Side-chain preferences of an antibody Fv directed at translation initiation factor 2 subunit beta

The surface of translation initiation factor 2 subunit beta covered by this antibody Fv consisted mostly of loops, with a helix along one side. It offered exposed backbone, a patch of hydrophobic side chains and charges of both signs. All structures and outcomes described here were computed, and none rests on a measured affinity.

Target sequence: MSEDYEKLLDRALEQVPKAVLESSRFQIPEAEVAIVGNRTILRNFRSIASALNREPEHLIKYLLRELGVAGNIEGTQAVFQGKFLNTAVDERIRRYVEEFVLCRECGKPDTRLERRERFYILRCEACGARASMRSV

Starting Fv: VH: QVQLRESGPGLVKPSQTLSLTCTVSGDSVTSGGRAWNWIRQRPGRGLEWIGYILSSGRTKYNPSLRSRIAISLETAKNQLSLRLSSVSAADTAIYYCARQRRLFVGNIYVTFFDFWGQGTLVTVSS VL: DIQMTQSPSSLSASVGDRVTITCRASHNIGIFLNWYQQKPGKAPKLLIYAASTLQSGVPSRFSGSGSRTDFTLTISSLQPEDFAAYYCQQSDGTPYTFGQGTRLEIK

The two are predicted to dock like this:
């Protein structure tokens, strides 16, 4: 890596406000729900998974367990076999974040879930902490 | 109920190292989800954040003081400490420790200092 | 660093008055703004977090409003125990920064 490249990188970082570099604003996207017959459509499901930096398959498995129903991913949406208001879905997503997204040491959401043979490791990119996680 | 109490010498000579301790009761410095902060209040200048330490021992410091700060934990005594090296008259202040917590307000994740020690005055003078 | 500017720096008022203190951030900080009260010789005490949420145990005469860059602390009917210094603090990023304070004195 050349000295010129490192100088350019340093200059670029100096132009970004420090608050942006040091800030980790976090907001859970609100659930966008439609009830159709006896089913609930979570329209923005993949957007929520993306905002949480989590695999859609991990998130849907948790939500199905917590809501106590069957369901599946259909394109960008999740479909639940039951009637749920957006507030009920929002509550379960918040519980998911508290259990599987927030670092247990620093409390920041800058984490990754790494799959191992029989379990997951939650790794915090903000403080370096690691925690063993139960399967969903 | 959570209580924090600062202790240390009230008078420090220029160029020496200021060393303070914060004793925590009603909570544990080893519990996750918290950050343990040092904040000072210089005469006529208001409040200045110094830095924090996590239960893991990881720290974050104010860039303006970073080269002179060391914050550490003494978990056996449920304490955190501050060392500030090469002090001058500009470091004369009341020093506070404070607990930082995070929680959701609606879907927005926020943070604040919910418990503070009563503060200890440190004077840097010849 | 995000600079926080409070206005006024000091103010005299009587018991029963409505008091307004403002805080301006140099950067859009969303709702990541806290208010603290500090009585003479005492530690700061959290009053309001997330711009408008009252901390548990804080009297309802205290209220906060604002977002982005402009924030207000209001005391609707001033009580004798409210004579203190008041500080805003941004919590959007490190280093965390405070306003210079507003001293509220008895008239």
């Amino acid at each position: 890596m050349s000295e010129d490249y490192e100088k350019l990188l340093d200059r670029a970082l100096e132009q970004v406000p420090k608050a942006v570099l040091e800030s980790s604003r976090f907001q859970i996207p609100e659930a966008e729900v439609a009830i159709v017959g006896n089913r609930t459509i979570l329209r923005n499901f993949r957007s929520i998974a993306s905002a949480l930096n989590r695999e859609p398959e991990h998130l849907i498995k948790y939500l199905l367990r917590e809501l106590g129903v069957a369901g599946n991913i259909e394109g960008t949406q999740a479909v639940f076999q039951g009637k749920f208001l957006n507030t009920a879905v929002d509550e379960r997503i918040r519980r998911y974040v508290e259990e599987f997204v927030l670092c247990r040491e620093c409390g920041k959401p800058d984490t990754r879930l790494e799959r191992r043979e029989r379990f997951y490791i939650l790794r915090c990119e903000a403080c370096g902490a690691r925690a063993s996680m139960r399967s969903v | 109920q959570v209580q924090l109490r600062e202790s240390g010498p009230g008078l420090v000579k220029p160029s020496q190292t200021l060393s303070l301790t914060c004793t925590v009761s009603g909570d544990s410095v080893t519990s996750g989800g918290r950050a343990w902060n040092w904040i000072r209040q210089r005469p006529g200048r208001g409040l200045e954040w110094i830095g924090y330490i996590l239960s893991s021992g990881r720290t974050k410091y104010n860039p303006s003081l970073r080269s002179r700060i060391a914050i550490s934990l003494e978990t056996a005594k449920n304490q955190l400490s501050l060392r500030l090296s090469s002090v001058s008259a500009a470091d004369t202040a009341i020093y506070y420790c404070a607990r930082q917590r995070r929680l959701f307000v609606g879907n927005i994740y926020v943070t604040f200092f919910d418990f503070w020690g009563q503060g200890t005055l440190v004077t840097v003078s010849s | 660093d995000i600079q926080m500017t409070q206005s006024p720096s000091s103010l005299s008022a009587s018991v029963g008055d409505r008091v307004t203190i403002t805080c301006r951030a140099s950067h859009n900080i969303g709702i990541f703004l806290n208010w603290y009260q500090q009585k003479p010789g005492k530690a700061p005490k959290l009053l309001i977090y997330a711009a408008s949420t009252l901390q548990s145990g804080v009297p309802s005469r205290f209220s906060g409003s604002g977002s982005r860059t402009d924030f207000t602390l209001t005391i609707s009917s001033l009580q004798p125990e409210d004579f203190a210094a008041y500080y805003c603090q941004q919590s959007d990023g490190t280093p965390y920064t405070f306003g210079q304070g507003t001293r509220l004195e008895i008239k």

Binder residues carry the prefix H: (heavy chain) or L: (light chain), target residues carry none, and numbering is sequential along each chain. In the starting model, CDR-H3 lay along F26 to I28 and reached R94, V97 and L102. CDR-H1 and CDR-H2 met the R104 to C106 loop and C127, while the light chain gathered around R25. Each round applied one or more swaps to the best design so far, called the parent.

1. The opening round combined H:S56→H + H:F104→M + H:Y109→L. The CDR-H2 serine had grazed E105. In CDR-H3, the phenylalanine had packed against F26, I28, R94 and V97, while the tyrosine lay on F26, L102 and G107, pairing backbones with F26 and hydrogen bonding to the G107 backbone. Compared with the parent, the swaps produced about equivalent predicted binding and were not kept. The histidine packed on E105 and C127, and the methionine retained only I28 and R94. The leucine held on to F26, backbone bond included, and L102, but exchanged G107 for P109. H:R102 also gained a bond to the C106 backbone, so gains and losses may have cancelled.

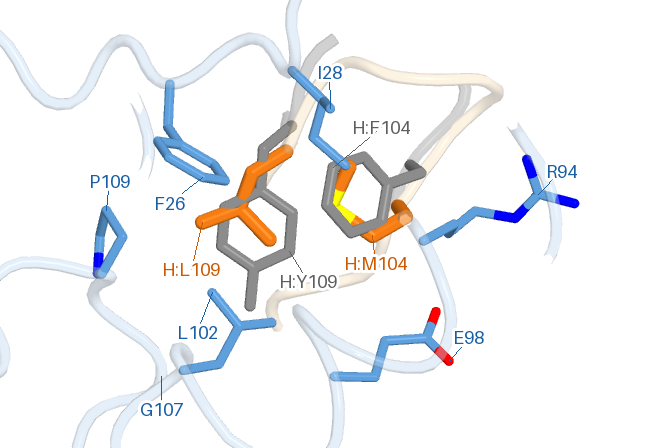
H:Y109→L and H:F104→M near F26, I28, R94 and L102, with old side chains in gray, new ones in orange and target residues in blue. Dashes in these pictures mark polar contacts in a single prediction; a bond that most other predictions lack is treated as absent in the text.

2. L:I29→E replaced a CDR-L1 isoleucine that only brushed R25. The parent was predicted to be by far the better binder and was retained. The variant could not be placed on the target with confidence. An acid near an arginine might have seemed attractive, and the contacts did not explain the loss.

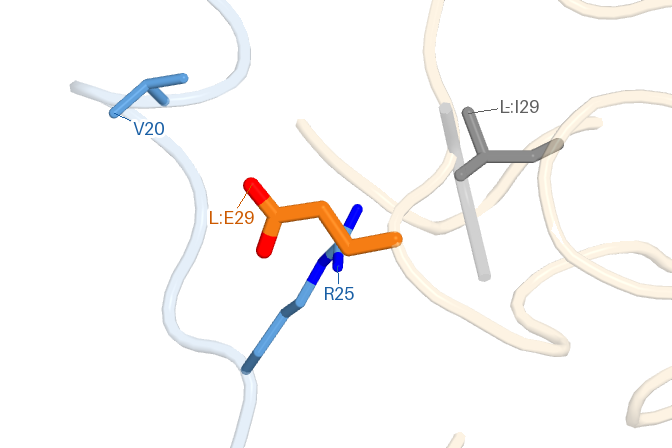
L:I29→E near V20 and R25, with the variant overlaid on the parent's pose.

3. Next came H:G33→A + H:L103→K + L:G30→D. The CDR-H1 glycine had formed backbone hydrogen bonds with R104 and E105, the CDR-H3 leucine had no stable contact, and the CDR-L1 glycine lay at the edge of R25. Following these swaps, the binder was expected to bind more tightly, and it became the parent. Its contacts at these positions were essentially unchanged. Replacing glycines may have steadied the loops, or the aspartate may have complemented R25 at a distance, but no swap could be credited individually.

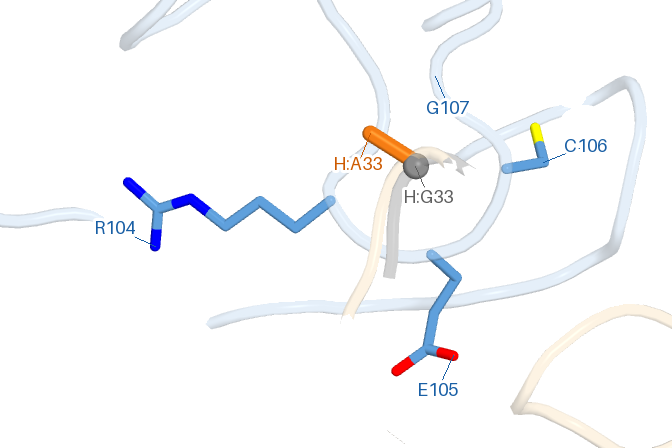
H:G33→A beside R104, E105, C106 and G107.

4. In H:S55→D + H:R102→P + H:N107→E, the CDR-H2 serine had been hydrogen bonded to E105. Within CDR-H3, the arginine had rested against K108 despite their like charges, and the asparagine had packed on I28 and bonded to its backbone. Predicted binding went down sharply, and the parent stood. No reliable pose emerged. An aspartate facing E105, a glutamate near E30 and D90, and a proline constraining the loop were all plausible causes that this round could not separate.

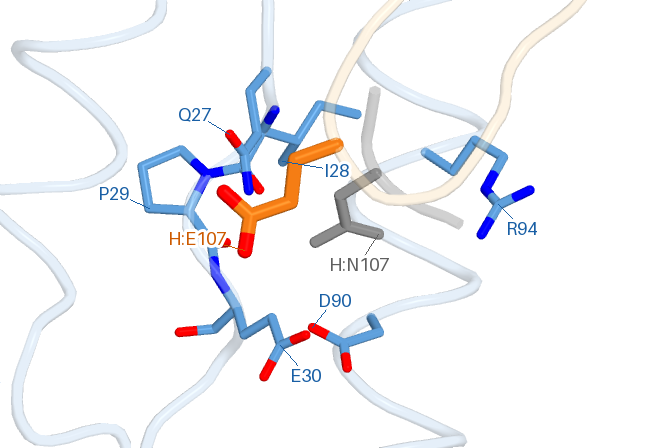
H:N107→E near I28, E30, D90 and R94, superposed on the parent's pose.

5. L:D92→Q altered the CDR-L3 aspartate that formed a salt bridge with R25. Relative to the parent, it produced much looser predicted binding and was discarded. The model no longer settled on a convincing complex. Glutamine can hydrogen bond but is longer and uncharged, which suggested that the ion pair with R25 was an important anchor for the light chain.

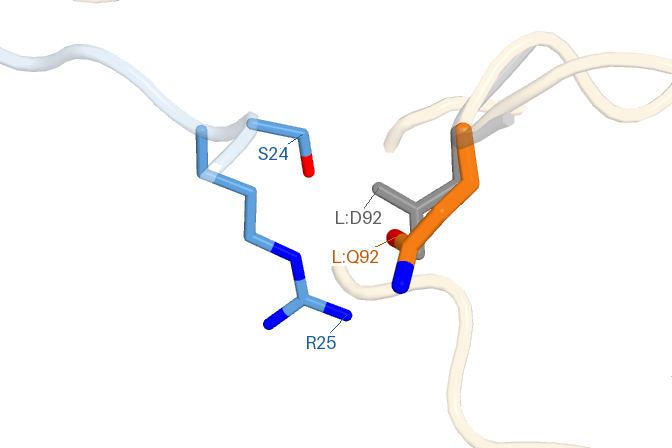
L:D92→Q beside S24 and R25, shown in the parent's pose.

6. This round joined H:L54→Y + H:N107→V + L:F32→E. The CDR-H2 leucine had packed on C106, the asparagine had held I28, and the CDR-L1 phenylalanine had lain against R25. The parent was computed to remain much the better binder, so none was adopted. The variant's placement was uncertain. Crowding at C106, a branched side chain beside the backbone pairing with I28, or loss of the aromatic face against R25 could each have contributed.

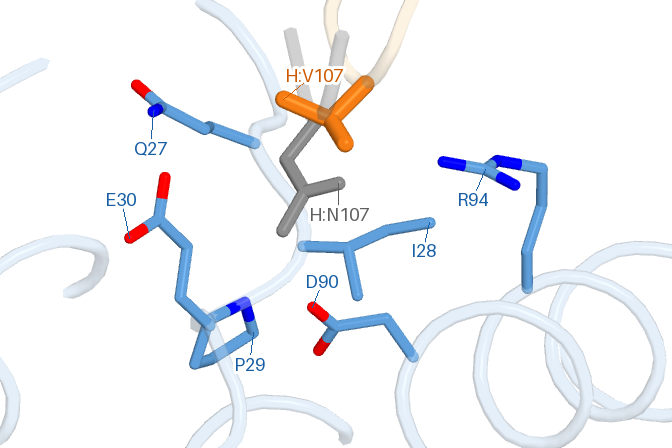
H:N107→V near Q27, I28, E30 and D90.

7. H:Y109→W changed the tyrosine that packed among F26, L102, G107 and P109 and bonded to the backbones of F26 and G107. After the swap, the binder was predicted to bind far less tightly, and the tyrosine stayed. No dependable pose was found. Since leucine had been accommodated here in round 1, albeit with other swaps, the bulk of the indole seemed a likelier problem than the missing hydroxyl.

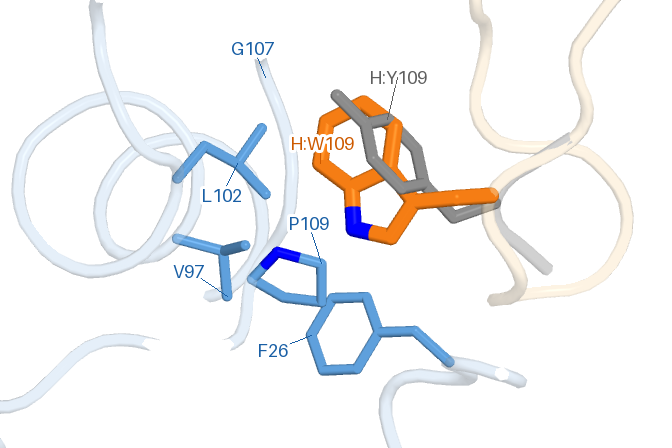
H:Y109→W among F26, V97, L102, G107 and P109, overlaid on the parent's pose.

8. H:N107→Y was a single swap at the asparagine that lay against I28 and bonded to its backbone. Modelled binding fell steeply, leaving the parent in place. The variant lacked a well-defined position on the target. A large, rigid ring may not have fitted while the loop's backbone remained paired with I28.

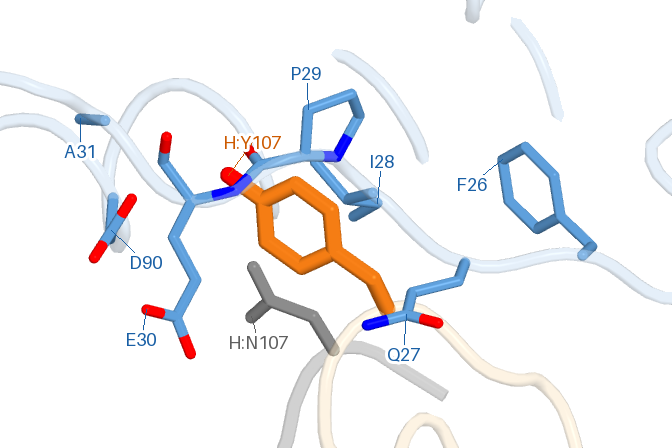
H:N107→Y near I28, P29, E30 and D90, superposed on the parent's pose.

9. H:N107→L changed the same asparagine, again starting from its packing and hydrogen bonds at I28. Compared with the parent, it produced tighter predicted binding and was carried forward. The leucine gave up the side-chain hydrogen bond but preserved the backbone pairing, and it packed on E30 and D90 as well as I28. H:F104 additionally reached E98. Leucine resembles asparagine in size and branch point, so it probably fitted the same space while burying more nonpolar surface.

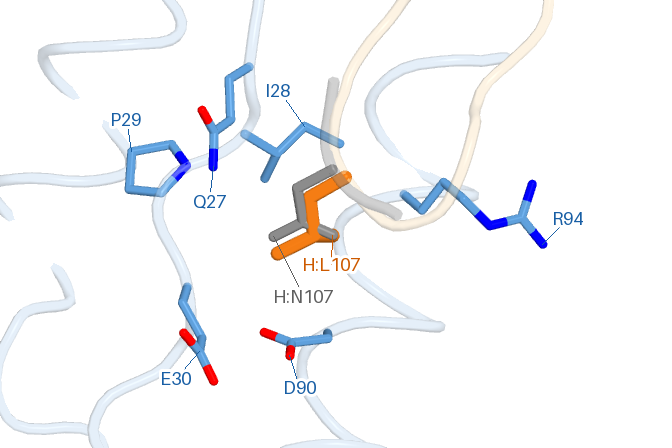
H:N107→L beside I28, E30, D90 and R94.

10. H:R58→I replaced the CDR-H2 arginine that packed on C127 and hydrogen bonded to its backbone. The parent was expected to be a far better binder and was kept. The modelling gave no trustworthy arrangement for the variant. Isoleucine is shorter and has no side-chain donor, so it presumably could not maintain the hold on this outlying loop.

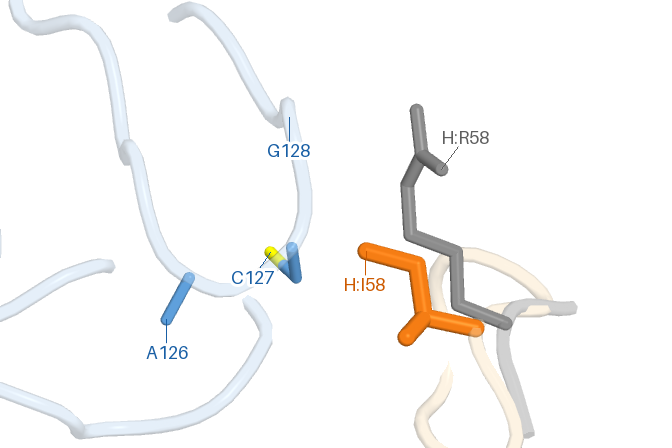
H:R58→I near A126, C127 and G128, shown in the parent's pose.

11. L:G93→V added a side chain to a CDR-L3 position that skimmed E22, S23 and S24. With this swap, the binder was predicted to bind about as tightly as the parent, which was retained. The valine made only marginal contact with E22. The position apparently had room for it but offered little to pack against.

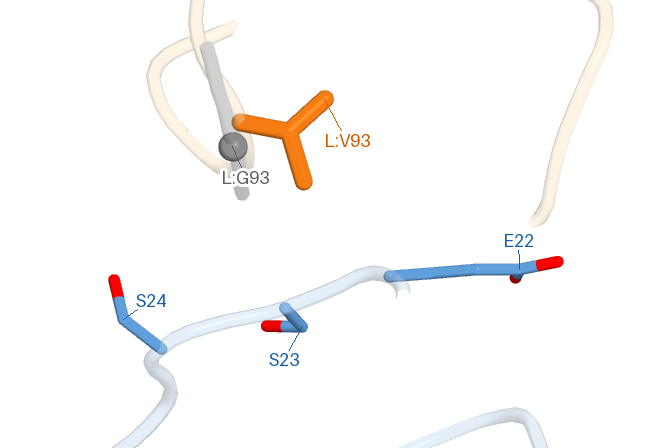
L:G93→V beside E22, S23 and S24.

12. L:I29→R returned to the isoleucine on the fringe of R25. Predicted binding stayed roughly level, and the swap was not taken up. The new arginine sat close to the like charge of R25 without evident net cost. Together with round 2, this ran against simple charge complementarity, and the contacts left the difference unexplained.

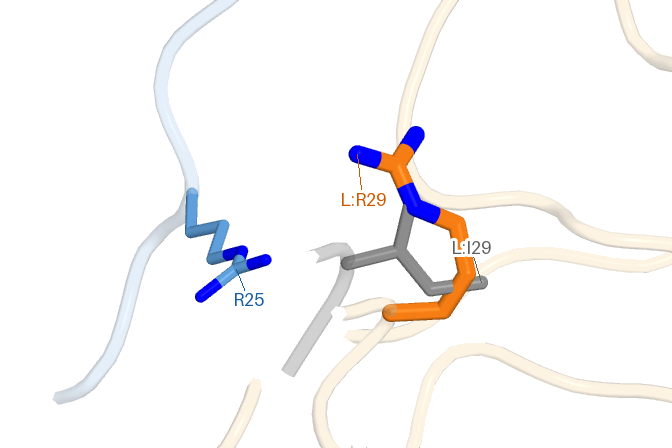
L:I29→R near R25.

13. L:N28→Y changed a CDR-L1 residue whose backbone was hydrogen bonded to R25. Against the parent, it produced much looser predicted binding and was dropped. The pose shifted, and the tyrosine had no consistent contact with the target. Although the original bond came from the backbone, the asparagine may have supported the loop shape that presented it.

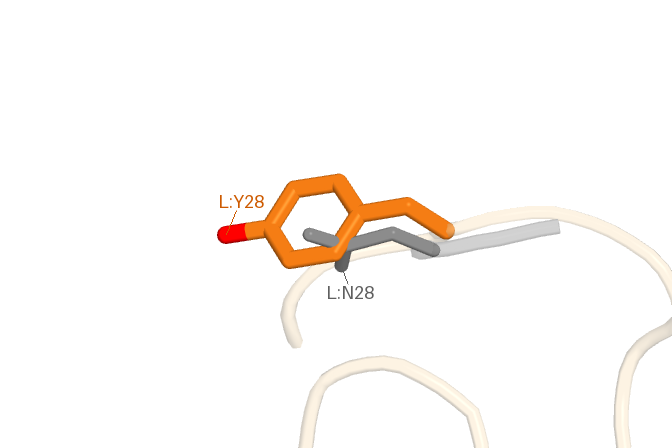
L:N28→Y with the parent overlaid on the variant's pose, and no target residue near enough to be drawn.

14. In H:S56→W + H:L107→I + H:Y109→R, the serine had scarcely reached E105. The leucine had packed on I28, E30 and D90, and the tyrosine on F26, L102 and G107, each also pairing backbones with the target. The parent was predicted to be much the stronger binder and stayed in place. No credible complex was obtained. Burying a charge beside F26 and L102 was one possible cause, but the bulky tryptophan or the altered branching at H:107 could also have been responsible.

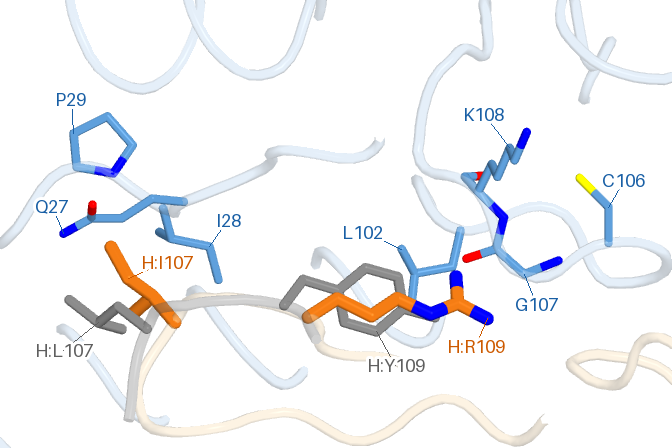
H:Y109→R and H:L107→I near I28, L102, G107 and K108, superposed on the parent's pose.

15. H:Y109→I was a single swap at the tyrosine bridging F26, L102 and G107. Following it, the binder was expected to bind far less tightly, so the tyrosine was kept. The isoleucine still packed on F26 and L102, but the hydrogen bonds to F26 and G107 disappeared. H:F104 also lost F26, and H:R102 moved away from K108. Because leucine had preserved the F26 bond in round 1, branching next to the backbone may have distorted the loop.

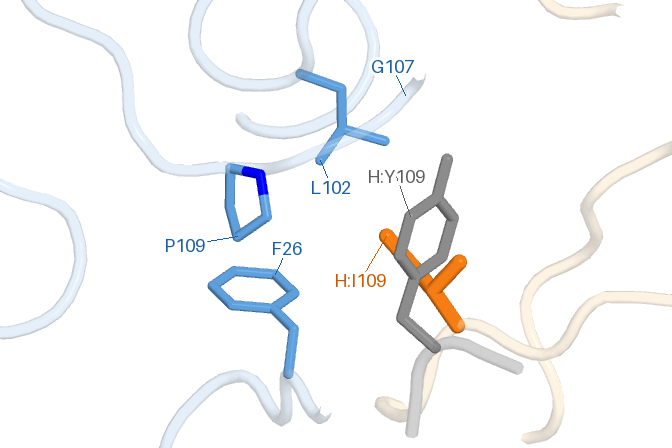
H:Y109→I among F26, L102, G107 and P109.

16. This round combined H:T30→S + H:S31→E + H:A35→D + H:L54→I. The CDR-H1 residues had no persistent target contact, whereas the CDR-H2 leucine packed on C106. Predicted binding went up, and the swaps were adopted. The isoleucine maintained the packing on C106, the aspartate just reached that residue, and H:R102 gained a hydrogen bond to its backbone. The serine and glutamate stayed clear of the target. The loops may have seated better around C106, although no single swap was isolated as the cause.

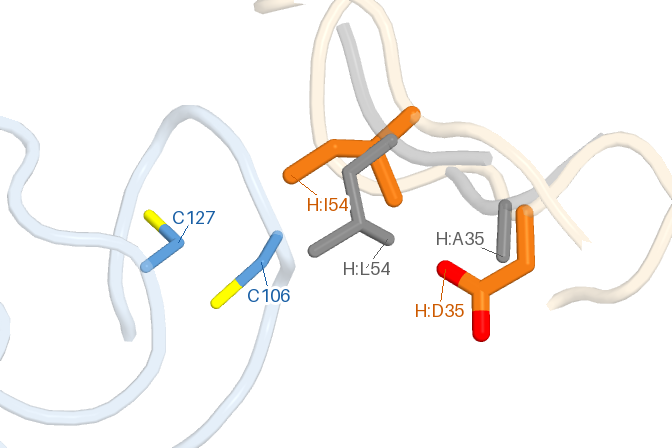
H:L54→I and H:A35→D near C106 and C127.

The design from round 16 was the best overall, with a confidently modelled interface and far better predicted binding than the start. It carried H:T30→S + H:S31→E + H:G33→A + H:A35→D + H:L54→I + H:L103→K + H:N107→L + L:G30→D.

Final Fv: VH: QVQLRESGPGLVKPSQTLSLTCTVSGDSVSEGARDWNWIRQRPGRGLEWIGYIISSGRTKYNPSLRSRIAISLETAKNQLSLRLSSVSAADTAIYYCARQRRKFVGLIYVTFFDFWGQGTLVTVSS VL: DIQMTQSPSSLSASVGDRVTITCRASHNIDIFLNWYQQKPGKAPKLLIYAASTLQSGVPSRFSGSGSRTDFTLTISSLQPEDFAAYYCQQSDGTPYTFGQGTRLEIK

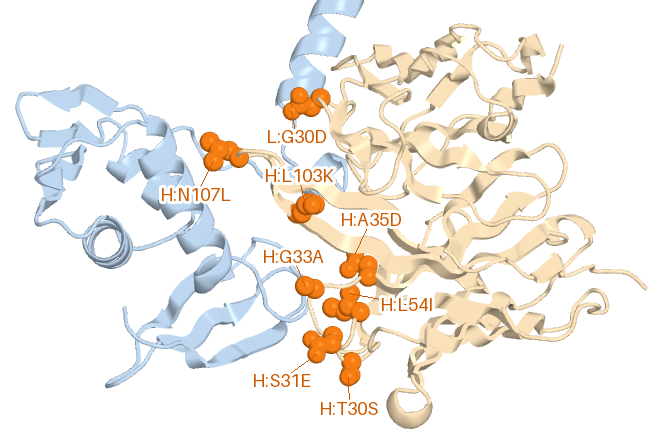
The final complex, with the target in pale blue, the binder in pale orange and the side chains that differ from the start as orange spheres.

The predictions favored a CDR-H3 that paired its backbone with F26 and I28 and covered the adjoining hydrophobic patch. This meant leucine at H:107 and tyrosine at H:109, with H:F104 packed toward R94, V97 and E98. Around R25, they favored the acidic L:D92 and the small, polar L:N28, accompanied by the aromatic L:F32. On the heavy-chain flank, they favored the long hydrogen-bond donor H:R58 at C127, while the best design also kept H:S55 on E105, an aliphatic H:54 on C106 and backbone bonds from H:33 to R104 and E105.

The swaps to avoid, on the same predictions, were tyrosine at H:107 or L:28, tryptophan or isoleucine at H:109, glutamate at L:29, and loss of the L:D92 charge or the H:R58 side chain. Evidence against the other discarded heavy-chain swaps came only from combinations. At the CDR-H3 positions paired with the target's backbone, side-chain shape appeared to matter more than hydrophobicity alone.